# Designing an antibody Fv against valine–tRNA ligase

The starting design was an antibody Fv set against a mostly helical surface of a gammaproteobacterial valine–tRNA ligase. All structures and binding outcomes here were predicted computationally; none was measured in an experiment.

Target: MADLIDKEAELARLAKEVAKLDKDISLAEGKLNNPKFTDKAPAEIIAKEQEKLAQAQQAKEKLLQHKVRIETL

Starting design: VH: EVKLVESGGGLVQPGGSLKLSCATSGFSFKYTWMYWVRQNSEKRLEWVAFILGYGGNSFYADIVKGRFTISRDNAKNTLYLQMSRLKSEDTAMYYCTRQQLVRSPSGSLVPIFADWGQGTLVTVSA VL: DIQMTQTTSSLSASLGDRVTISCRASQDIKNWLNWYQQKPDGTVKLLIFYASELHSGVPSRFSGSGSGTDYSLTISNLEQEDIATYFCQQIVRIRFTFGGGTKLEIL

This is the structural model for those sequences.
């Protein structure tokens, strides 16, 4: 082992963080995919949901990239 | 450098089908909301369909709903428009464009469409 | 849907002129409006966003103004490269709409 890292503990932590981000993604997508929301909400409210979704998606991608690094240690 | 290149246009008979493609580069395609906007011979611009980032849902103008399908391939950075049961009213130049969000001076997030392809012509004629 | 009206479909002016292109919305759009330039070759560029904000790289001779339902694009010191069709777009709704366009020709 190059480093003494508890891979199982780190992978479990990442899985928790991904699950939280998946919940955030699902909620934002639920609103954005609902025509009653998109047809009635002001553009600024829709843009805030779009920003939240993009931020959660990008954060999830970073965590998945980190997961790959841990798996290759 | 952002690039958007449409292809797949042509001449079809009423009731026919075409599939348009938009090849992209220079930005994070998979997180970007992507749009098809068309311009008819009278120069009127109208959005046709858009698709949310990553694999999100699709939205359609009422006049194309049920006939057109927008899709994306994030691995190939390519947007598609499958058009079926084409009508003469669908004759137009079809543009691919992306949405960006920019901040106004008041802090509001404002959608803009700063990058457009050259367009691909669809002609529906008997 | 919100209708966007550009009552002047064609406009002629001379080099160096100041021109104003009007756009009216069917309801209050609270400055949620963009302006676009389409060159004769079909190239589309964003000029102005949020009614009055100049997009990066756009010459300062372009400016936007207005509020409520009435908006304008002004081009000062008209140049040959400004031959184009100009479109307004409301972005207050996700189902955005464009004005019919104003074609600018130089005498």
């Amino acid at each position: 082992m190059a480093d003494l890292i508890d891979k199982e503990a780190e992978l479990a932590r990442l899985a928790k963080e991904v699950a939280k981000l998946d919940k955030d993604i699902s909620l934002a997508e639920g609103k954005l995919n609902n025509p009653k929301f998109t047809d009635k909400a002001p553009a600024e409210i829709i843009a805030k949901e779009q920003e939240k979704l993009a931020q959660a998606q990008q954060a999830k991608e970073k965590l998945l990239q980190h997961k790959v690094r841990i798996e290759t240690l | 450098e952002v690039k958007l290149v449409e292809s797949g246009g042509g001449l079809v008979q009423p009731g026919g089908s075409l599939k348009l493609s938009c090849a992209t580069s220079g930005f994070s395609f998979k997180y970007t909301w992507m749009y098809w906007v068309r311009q008819n011979s009278e120069k009127r611009l109208e959005w046709v369909a858009f698709i949310l980032g990553y694999g999100g849902n699709s939205f359609y103008a009422d006049i194309v709903k049920g006939r057109f399908t927008i899709s994306r391939d994030n691995a190939k950075n390519t947007l598609y428009l499958q058009m079926s049961r084409l009508k003469s009213e669908d004759t137009a130049m079809y543009y691919c464009t992306r949405q960006q969000l920019v901040r106004s001076p008041s802090g509001s997030l404002v959608p803009i469409f700063a990058d457009w392809g050259q367009g691909t012509l669809v002609t529906v004629s008997a | 849907d919100i209708q966007m009206t550009q009552t002047t479909s064609s406009l002629s002016a001379s080099l160096g002129d100041r021109v104003t292109i009007s756009c009216r919305a069917s309801q209050d759009i609270k400055n949620w409006l963009n302006w676009y330039q389409q060159k004769p070759d079909g190239t589309v560029k964003l000029l102005i966003f949020y009614a009055s904000e100049l997009h990066s790289g756009v010459p300062s001779r372009f400016s936007g103004s207005g509020s409520g339902t009435d908006y304008s694009l002004t081009i000062s010191n008209l140049e040959q490269e400004d031959i184009a069709t100009y479109f307004c777009q409301q972005i207050v709704r996700i189902r955005f709409t464009f004005g019919g366009g104003t074609k600018l020709e130089i005498l």

Numbering runs sequentially along each chain. Binder residues are marked VH or VL; unmarked residues are the target's.

VH lay along the target helix running from A43 to E61 and reached across to L32, N33 and T38. VL covered the region from T38 to I46. Each mutant was made from the best design so far, the incumbent, and compared with it.

## VH W33K/N57Q/R103N/L109K

VH W33 packed against L32 and Q50, VH N57 against N33, and VH L109 against A47 and E51. VH R103 formed a salt bridge with E51.

Predicted affinity fell sharply, and the mutant could not be placed reliably. Putting charges at hydrophobic contacts may have been costly, although no single replacement could be blamed.

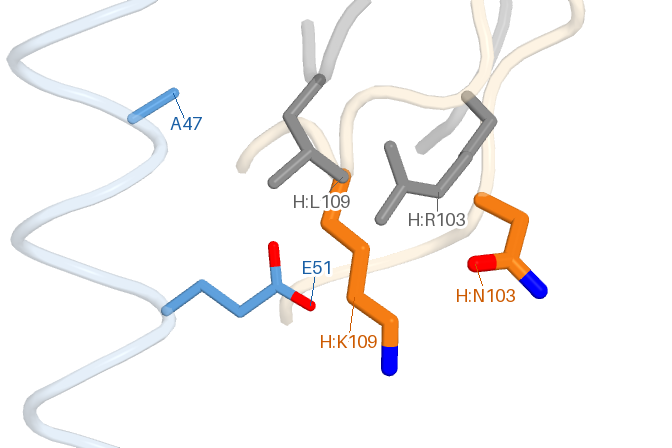
VH L109K/R103N beside A47 and E51, with old side chains gray, new ones orange and target residues blue. Only one of the repeated predictions is pictured each time, with dashes for its possible hydrogen bonds; the discussion ignores those that don't recur across predictions.

## VH Y31P

VH Y31 lay against Q57, Q58 and E61, hydrogen-bonding to E61.

Predicted affinity was essentially unchanged, so the incumbent stayed. Proline made no lasting contact and VH L109 lost A47, while VH F59 gained L32 and N33. The tyrosine's contacts were apparently dispensable, or offset by these gains.

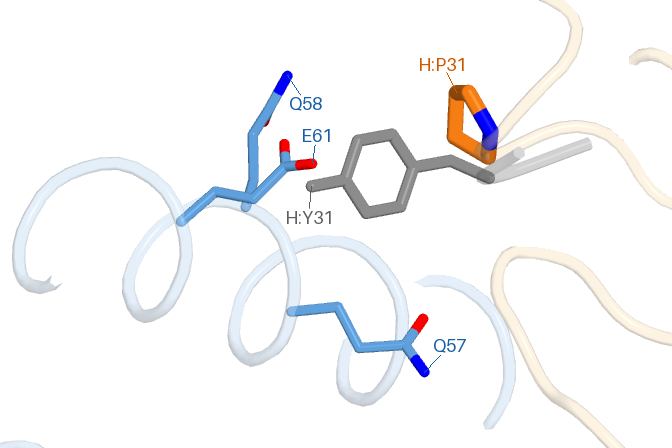
VH Y31P beside Q57, Q58 and E61.

## VL R93D

VL R93 only grazed D39, K40, A41 and A43.

Predicted affinity was lower, and the binding arrangement became uncertain. Aspartate may have been repelled by D39, or lacked arginine's reach. Even a faint contact could evidently matter.

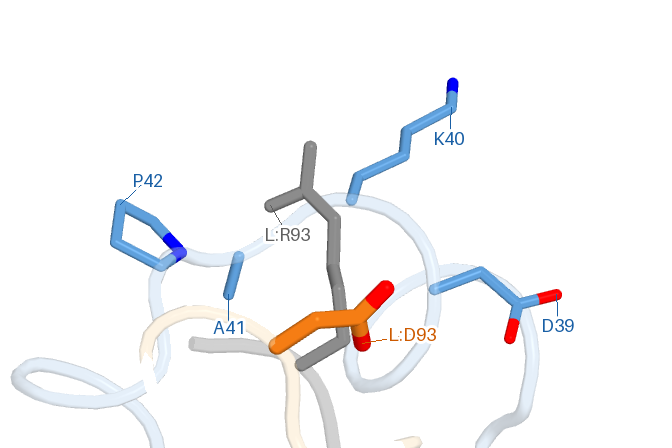
VL R93D beside D39, K40, A41 and P42.

## VH N57S and VL R95K

VH N57 rested on N33, and VL R95 paired with D39.

Predicted affinity held level, and the mutant was not kept. Serine added hydrogen bonds to N33, lysine preserved the salt bridge, and VH W33 gained I46. The contacts did not explain why these additions brought no benefit.

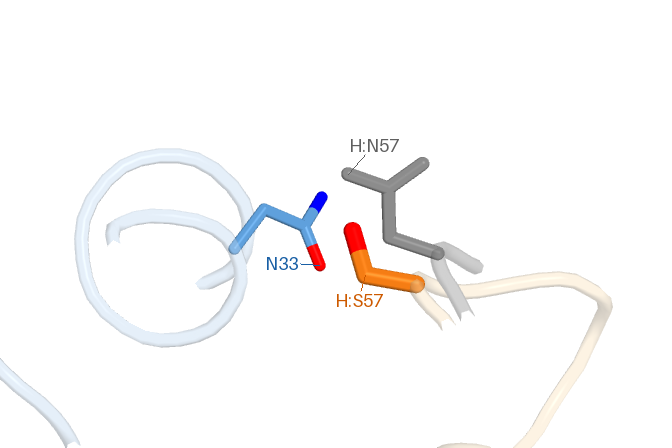
VH N57S beside N33.

## VH Y31E/S108Y/L109F and VL R95Q

VH Y31 contacted Q57, Q58 and E61, VH S108 brushed E44, and VH L109 covered A47 and E51. VL R95 supplied the salt bridge to D39.

Predicted affinity fell steeply, with no dependable model of the complex. Possible causes included glutamate near E61, crowding by the new rings and loss of the charge facing D39.

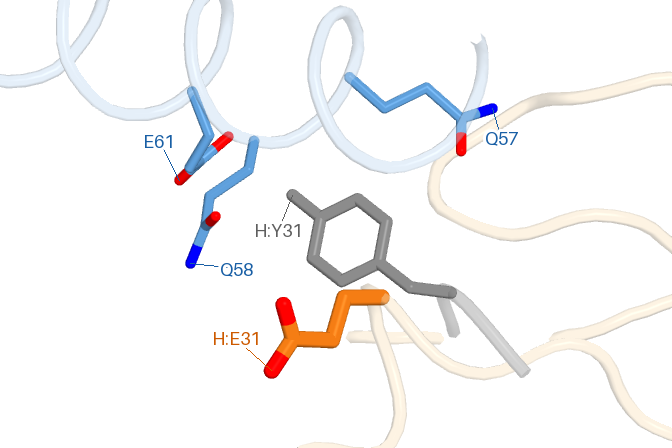
VH Y31E beside Q57, Q58 and E61.

## VH Y54D/N57K

VH Y54 packed against target Q57, and VH N57 against N33.

Predicted affinity stayed about the same, leaving the incumbent in place. Lysine kept the N33 contact and added a backbone hydrogen bond, and VH W33 gained I46. Aspartate sat near the like charge of E29, which may have cancelled any benefit.

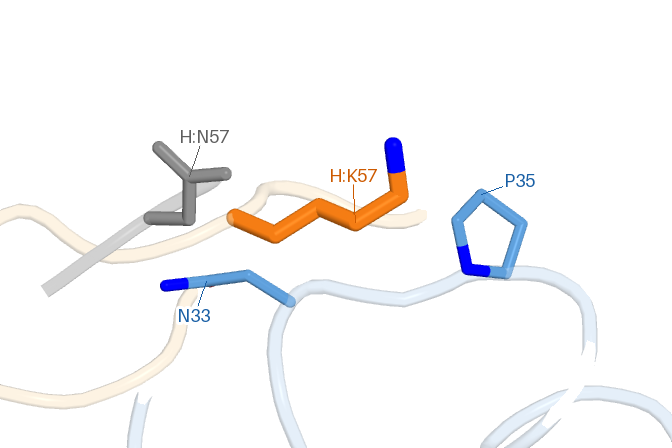
VH N57K beside N33 and P35.

## VH G53Q

VH G53, which had no side chain, made only glancing contact with target Q57.

Predicted affinity rose, and this mutant became the incumbent. Glutamine packed against target L53, while VH W33 gained I46 and VH S108 hydrogen-bonded to E44. The added side chain probably filled unused space beside the helix.

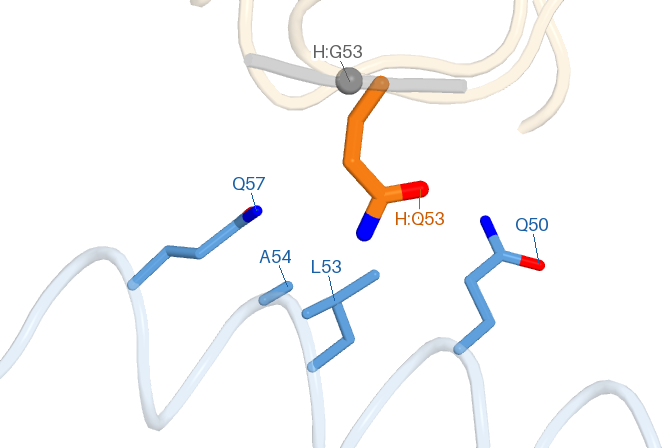
VH G53Q beside Q50, L53, A54 and Q57.

## VH W33Y

VH W33 now packed against L32, I46 and Q50.

Predicted affinity was far lower, and no trustworthy placement emerged. Tyrosine's smaller ring and polar hydroxyl probably suited this partly hydrophobic patch poorly. Keeping an aromatic residue was not enough.

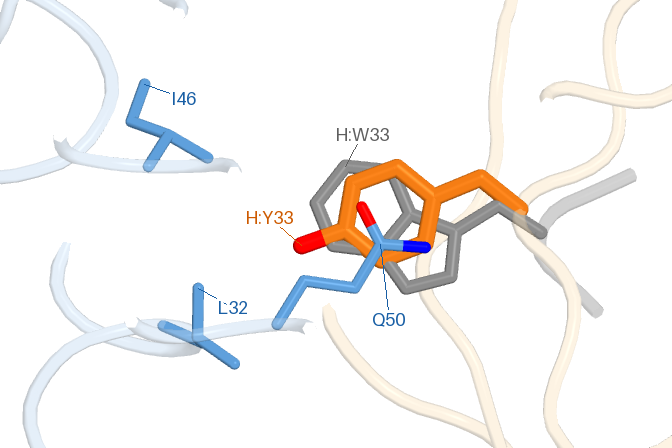
VH W33Y beside L32, I46 and Q50.

## VH Y31L/Y54G/F59L/S108L

VH Y31 touched Q57 and Q58, VH Y54 touched Q57, and VH F59 touched T38. VH Y31 and VH S108 hydrogen-bonded to E61 and E44, respectively.

Predicted affinity fell. The leucines preserved packing, with VH L59 also reaching D39, but both hydrogen bonds disappeared and glycine lost hold of Q57. VH N57 shifted its hydrogen bonds from N33 to L32 and T38. The combined losses presumably outweighed the new contacts.

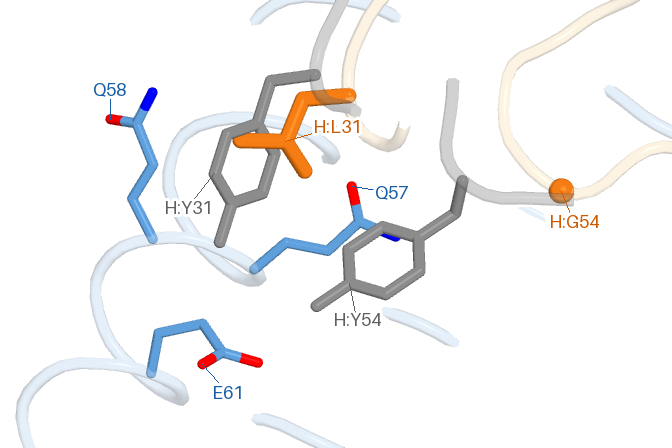
VH Y31L/Y54G beside Q57, Q58 and E61.

## VH N57H/L101I/R103F/L109M

VH N57 hydrogen-bonded to N33, and VH R103 paired with E51. VH L101 lay on A47 and Q50, and VH L109 on A47 and E51.

The mutant's predicted affinity was lower. Isoleucine and methionine maintained the packing, and methionine also reached K48. Histidine touched N33 without hydrogen-bonding, and phenylalanine found no steady partner. Lost polar contacts may have contributed, but their individual costs were unresolved.

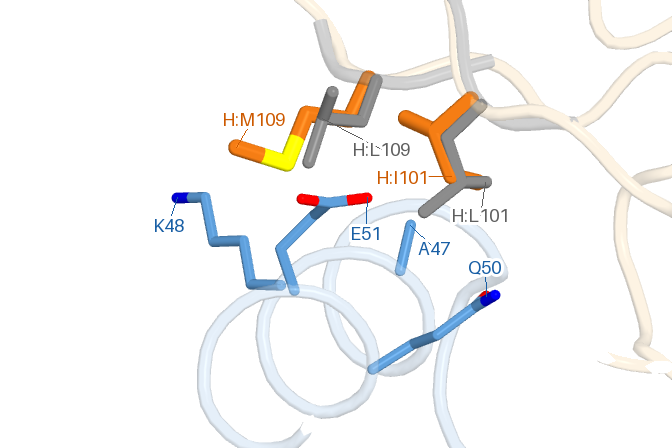
VH L109M/L101I beside A47, K48, Q50 and E51.

## VL W32Y/I91F

VL W32 packed against A43 and E44, while VL I91 skimmed A43.

Predicted affinity was higher, and both replacements were carried forward. Tyrosine only brushed E44, and phenylalanine only brushed A43. VL R93 gained packing on K40, while VH N57 and VH S108 each lost a hydrogen bond. The contacts offered no clear explanation, though removing tryptophan may have let the neighboring loop settle.

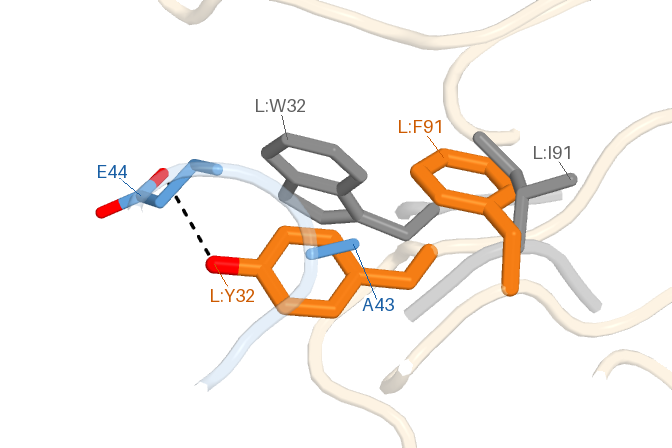
VL W32Y/I91F beside A43 and E44.

## VH S58A and VL R93G

VH S58 had no regular target contact. VL R93 packed against K40 and hydrogen-bonded to its backbone.

Predicted affinity fell a long way, and the mutant's position was uncertain. Given the earlier result with aspartate, losing arginine was the likelier cause, although an indirect effect of VH S58A remained possible.

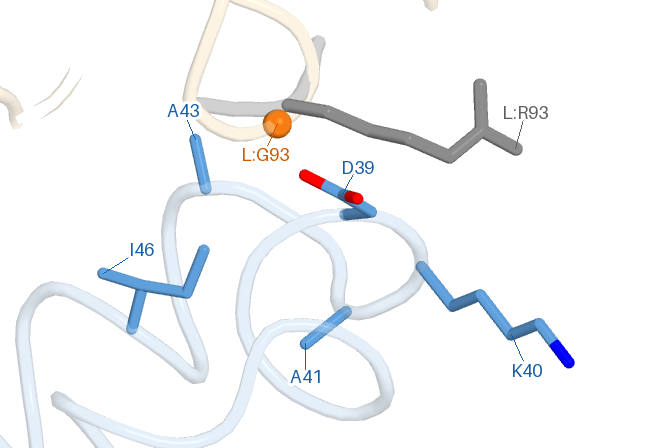
VL R93G, overlaid on the incumbent's pose, beside D39, K40, A41, A43 and I46.

## VH Y31A/Q99H/L101S and VL R93K

VH Y31 contacted Q57, Q58 and E61. VH Q99 hydrogen-bonded to Q50, VH L101 covered A47 and Q50, and VL R93 held K40.

Predicted affinity was much lower, with no reliable binding arrangement. Disturbing the contacts around Q50 was a plausible cause. Lysine kept arginine's charge, but its adequacy could not be judged among so many changes.

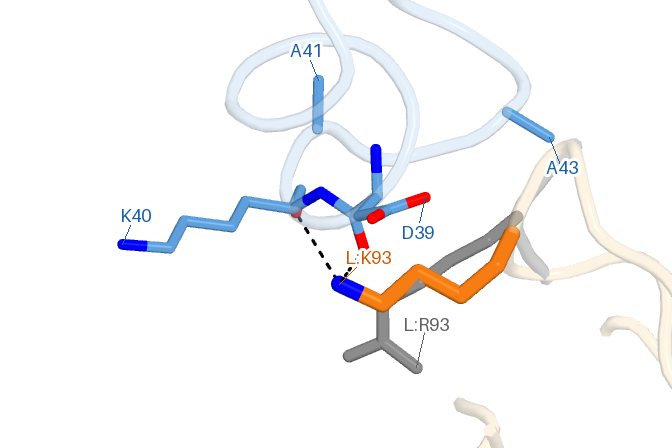
VL R93K beside D39, K40, A41 and A43.

## VH N57R/R103T and VL Y32V/F91I

VH N57 rested on N33, and VH R103 paired with E51. VL Y32 and VL F91 lightly touched E44 and A43, respectively.

Predicted affinity rose, making this mutant the incumbent. VH R57 packed against P35 and hydrogen-bonded to T38 and the L32 backbone. Threonine and valine made no sustained contacts, and the restored isoleucine still grazed A43. VH S108 regained its hydrogen bond to E44, while VH W33 lost L32. Arginine's reach may have helped, though it was not tested alone. The E51 salt bridge was expendable in this combination.

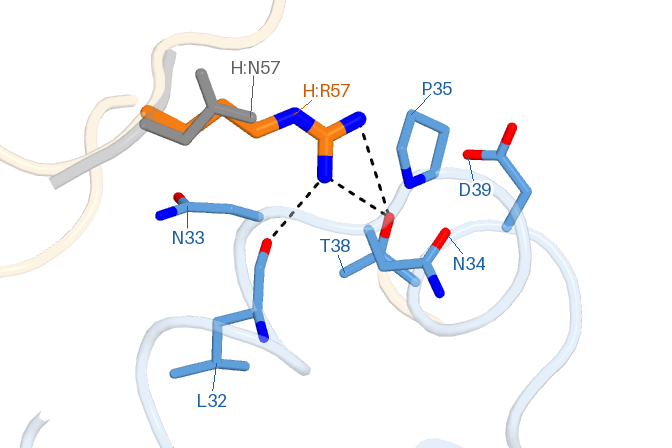
VH N57R beside L32, N33, P35 and T38.

## VH Q53K/R57G/Q99E and VL V92A

VH Q53 packed against L53 and hydrogen-bonded to the Q50 backbone. VH R57 held L32, P35 and T38, and VH Q99 hydrogen-bonded to Q50. VL V92 shared a backbone hydrogen bond with A43.

Predicted affinity fell heavily, and the complex could not be modelled with confidence. Losing the arginine side chain and introducing charges near Q50 were both plausible causes.

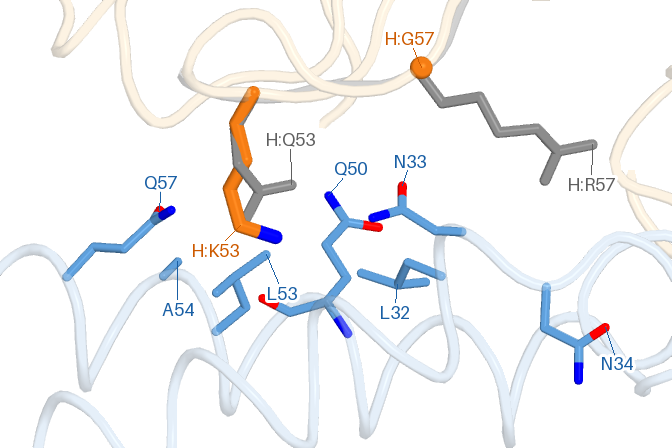
VH Q53K/R57G, overlaid on the incumbent's pose, beside L32, N33, Q50 and L53.

## What the target wanted from a binder

The best design carried VH G53Q/N57R/R103T and VL W32V. Its predicted affinity was far higher than that of the starting design, and its interface was modelled with confidence.

Final design: VH: EVKLVESGGGLVQPGGSLKLSCATSGFSFKYTWMYWVRQNSEKRLEWVAFILQYGGRSFYADIVKGRFTISRDNAKNTLYLQMSRLKSEDTAMYYCTRQQLVTSPSGSLVPIFADWGQGTLVTVSA VL: DIQMTQTTSSLSASLGDRVTISCRASQDIKNVLNWYQQKPDGTVKLLIFYASELHSGVPSRFSGSGSGTDYSLTISNLEQEDIATYFCQQIVRIRFTFGGGTKLEIL

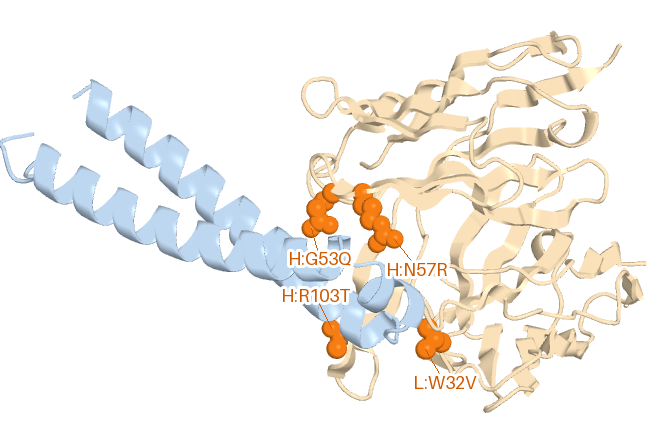
The final complex, with the target pale blue, the binder pale orange and side chains differing from the start as orange spheres.

The predictions favored tryptophan at VH 33 against I46 and Q50, glutamine at VH 53 against L53, and arginine at VL 93 beside K40. Single replacements supported each of these choices.

With less direct evidence, they favored arginine at VH 57 reaching P35 and T38, glutamine at VH 99 bonding to Q50, and aliphatic side chains at VH 101 and 109 over A47. The best design also retained VH S108 at E44 and salt bridges from VH K30 to E61 and VL R95 to D39.

VH 31, VH 103 and VL 32 tolerated smaller residues in some settings. The predictions argued against shrinking VH W33, making VL 93 acidic, or changing several contacts around Q50 at once.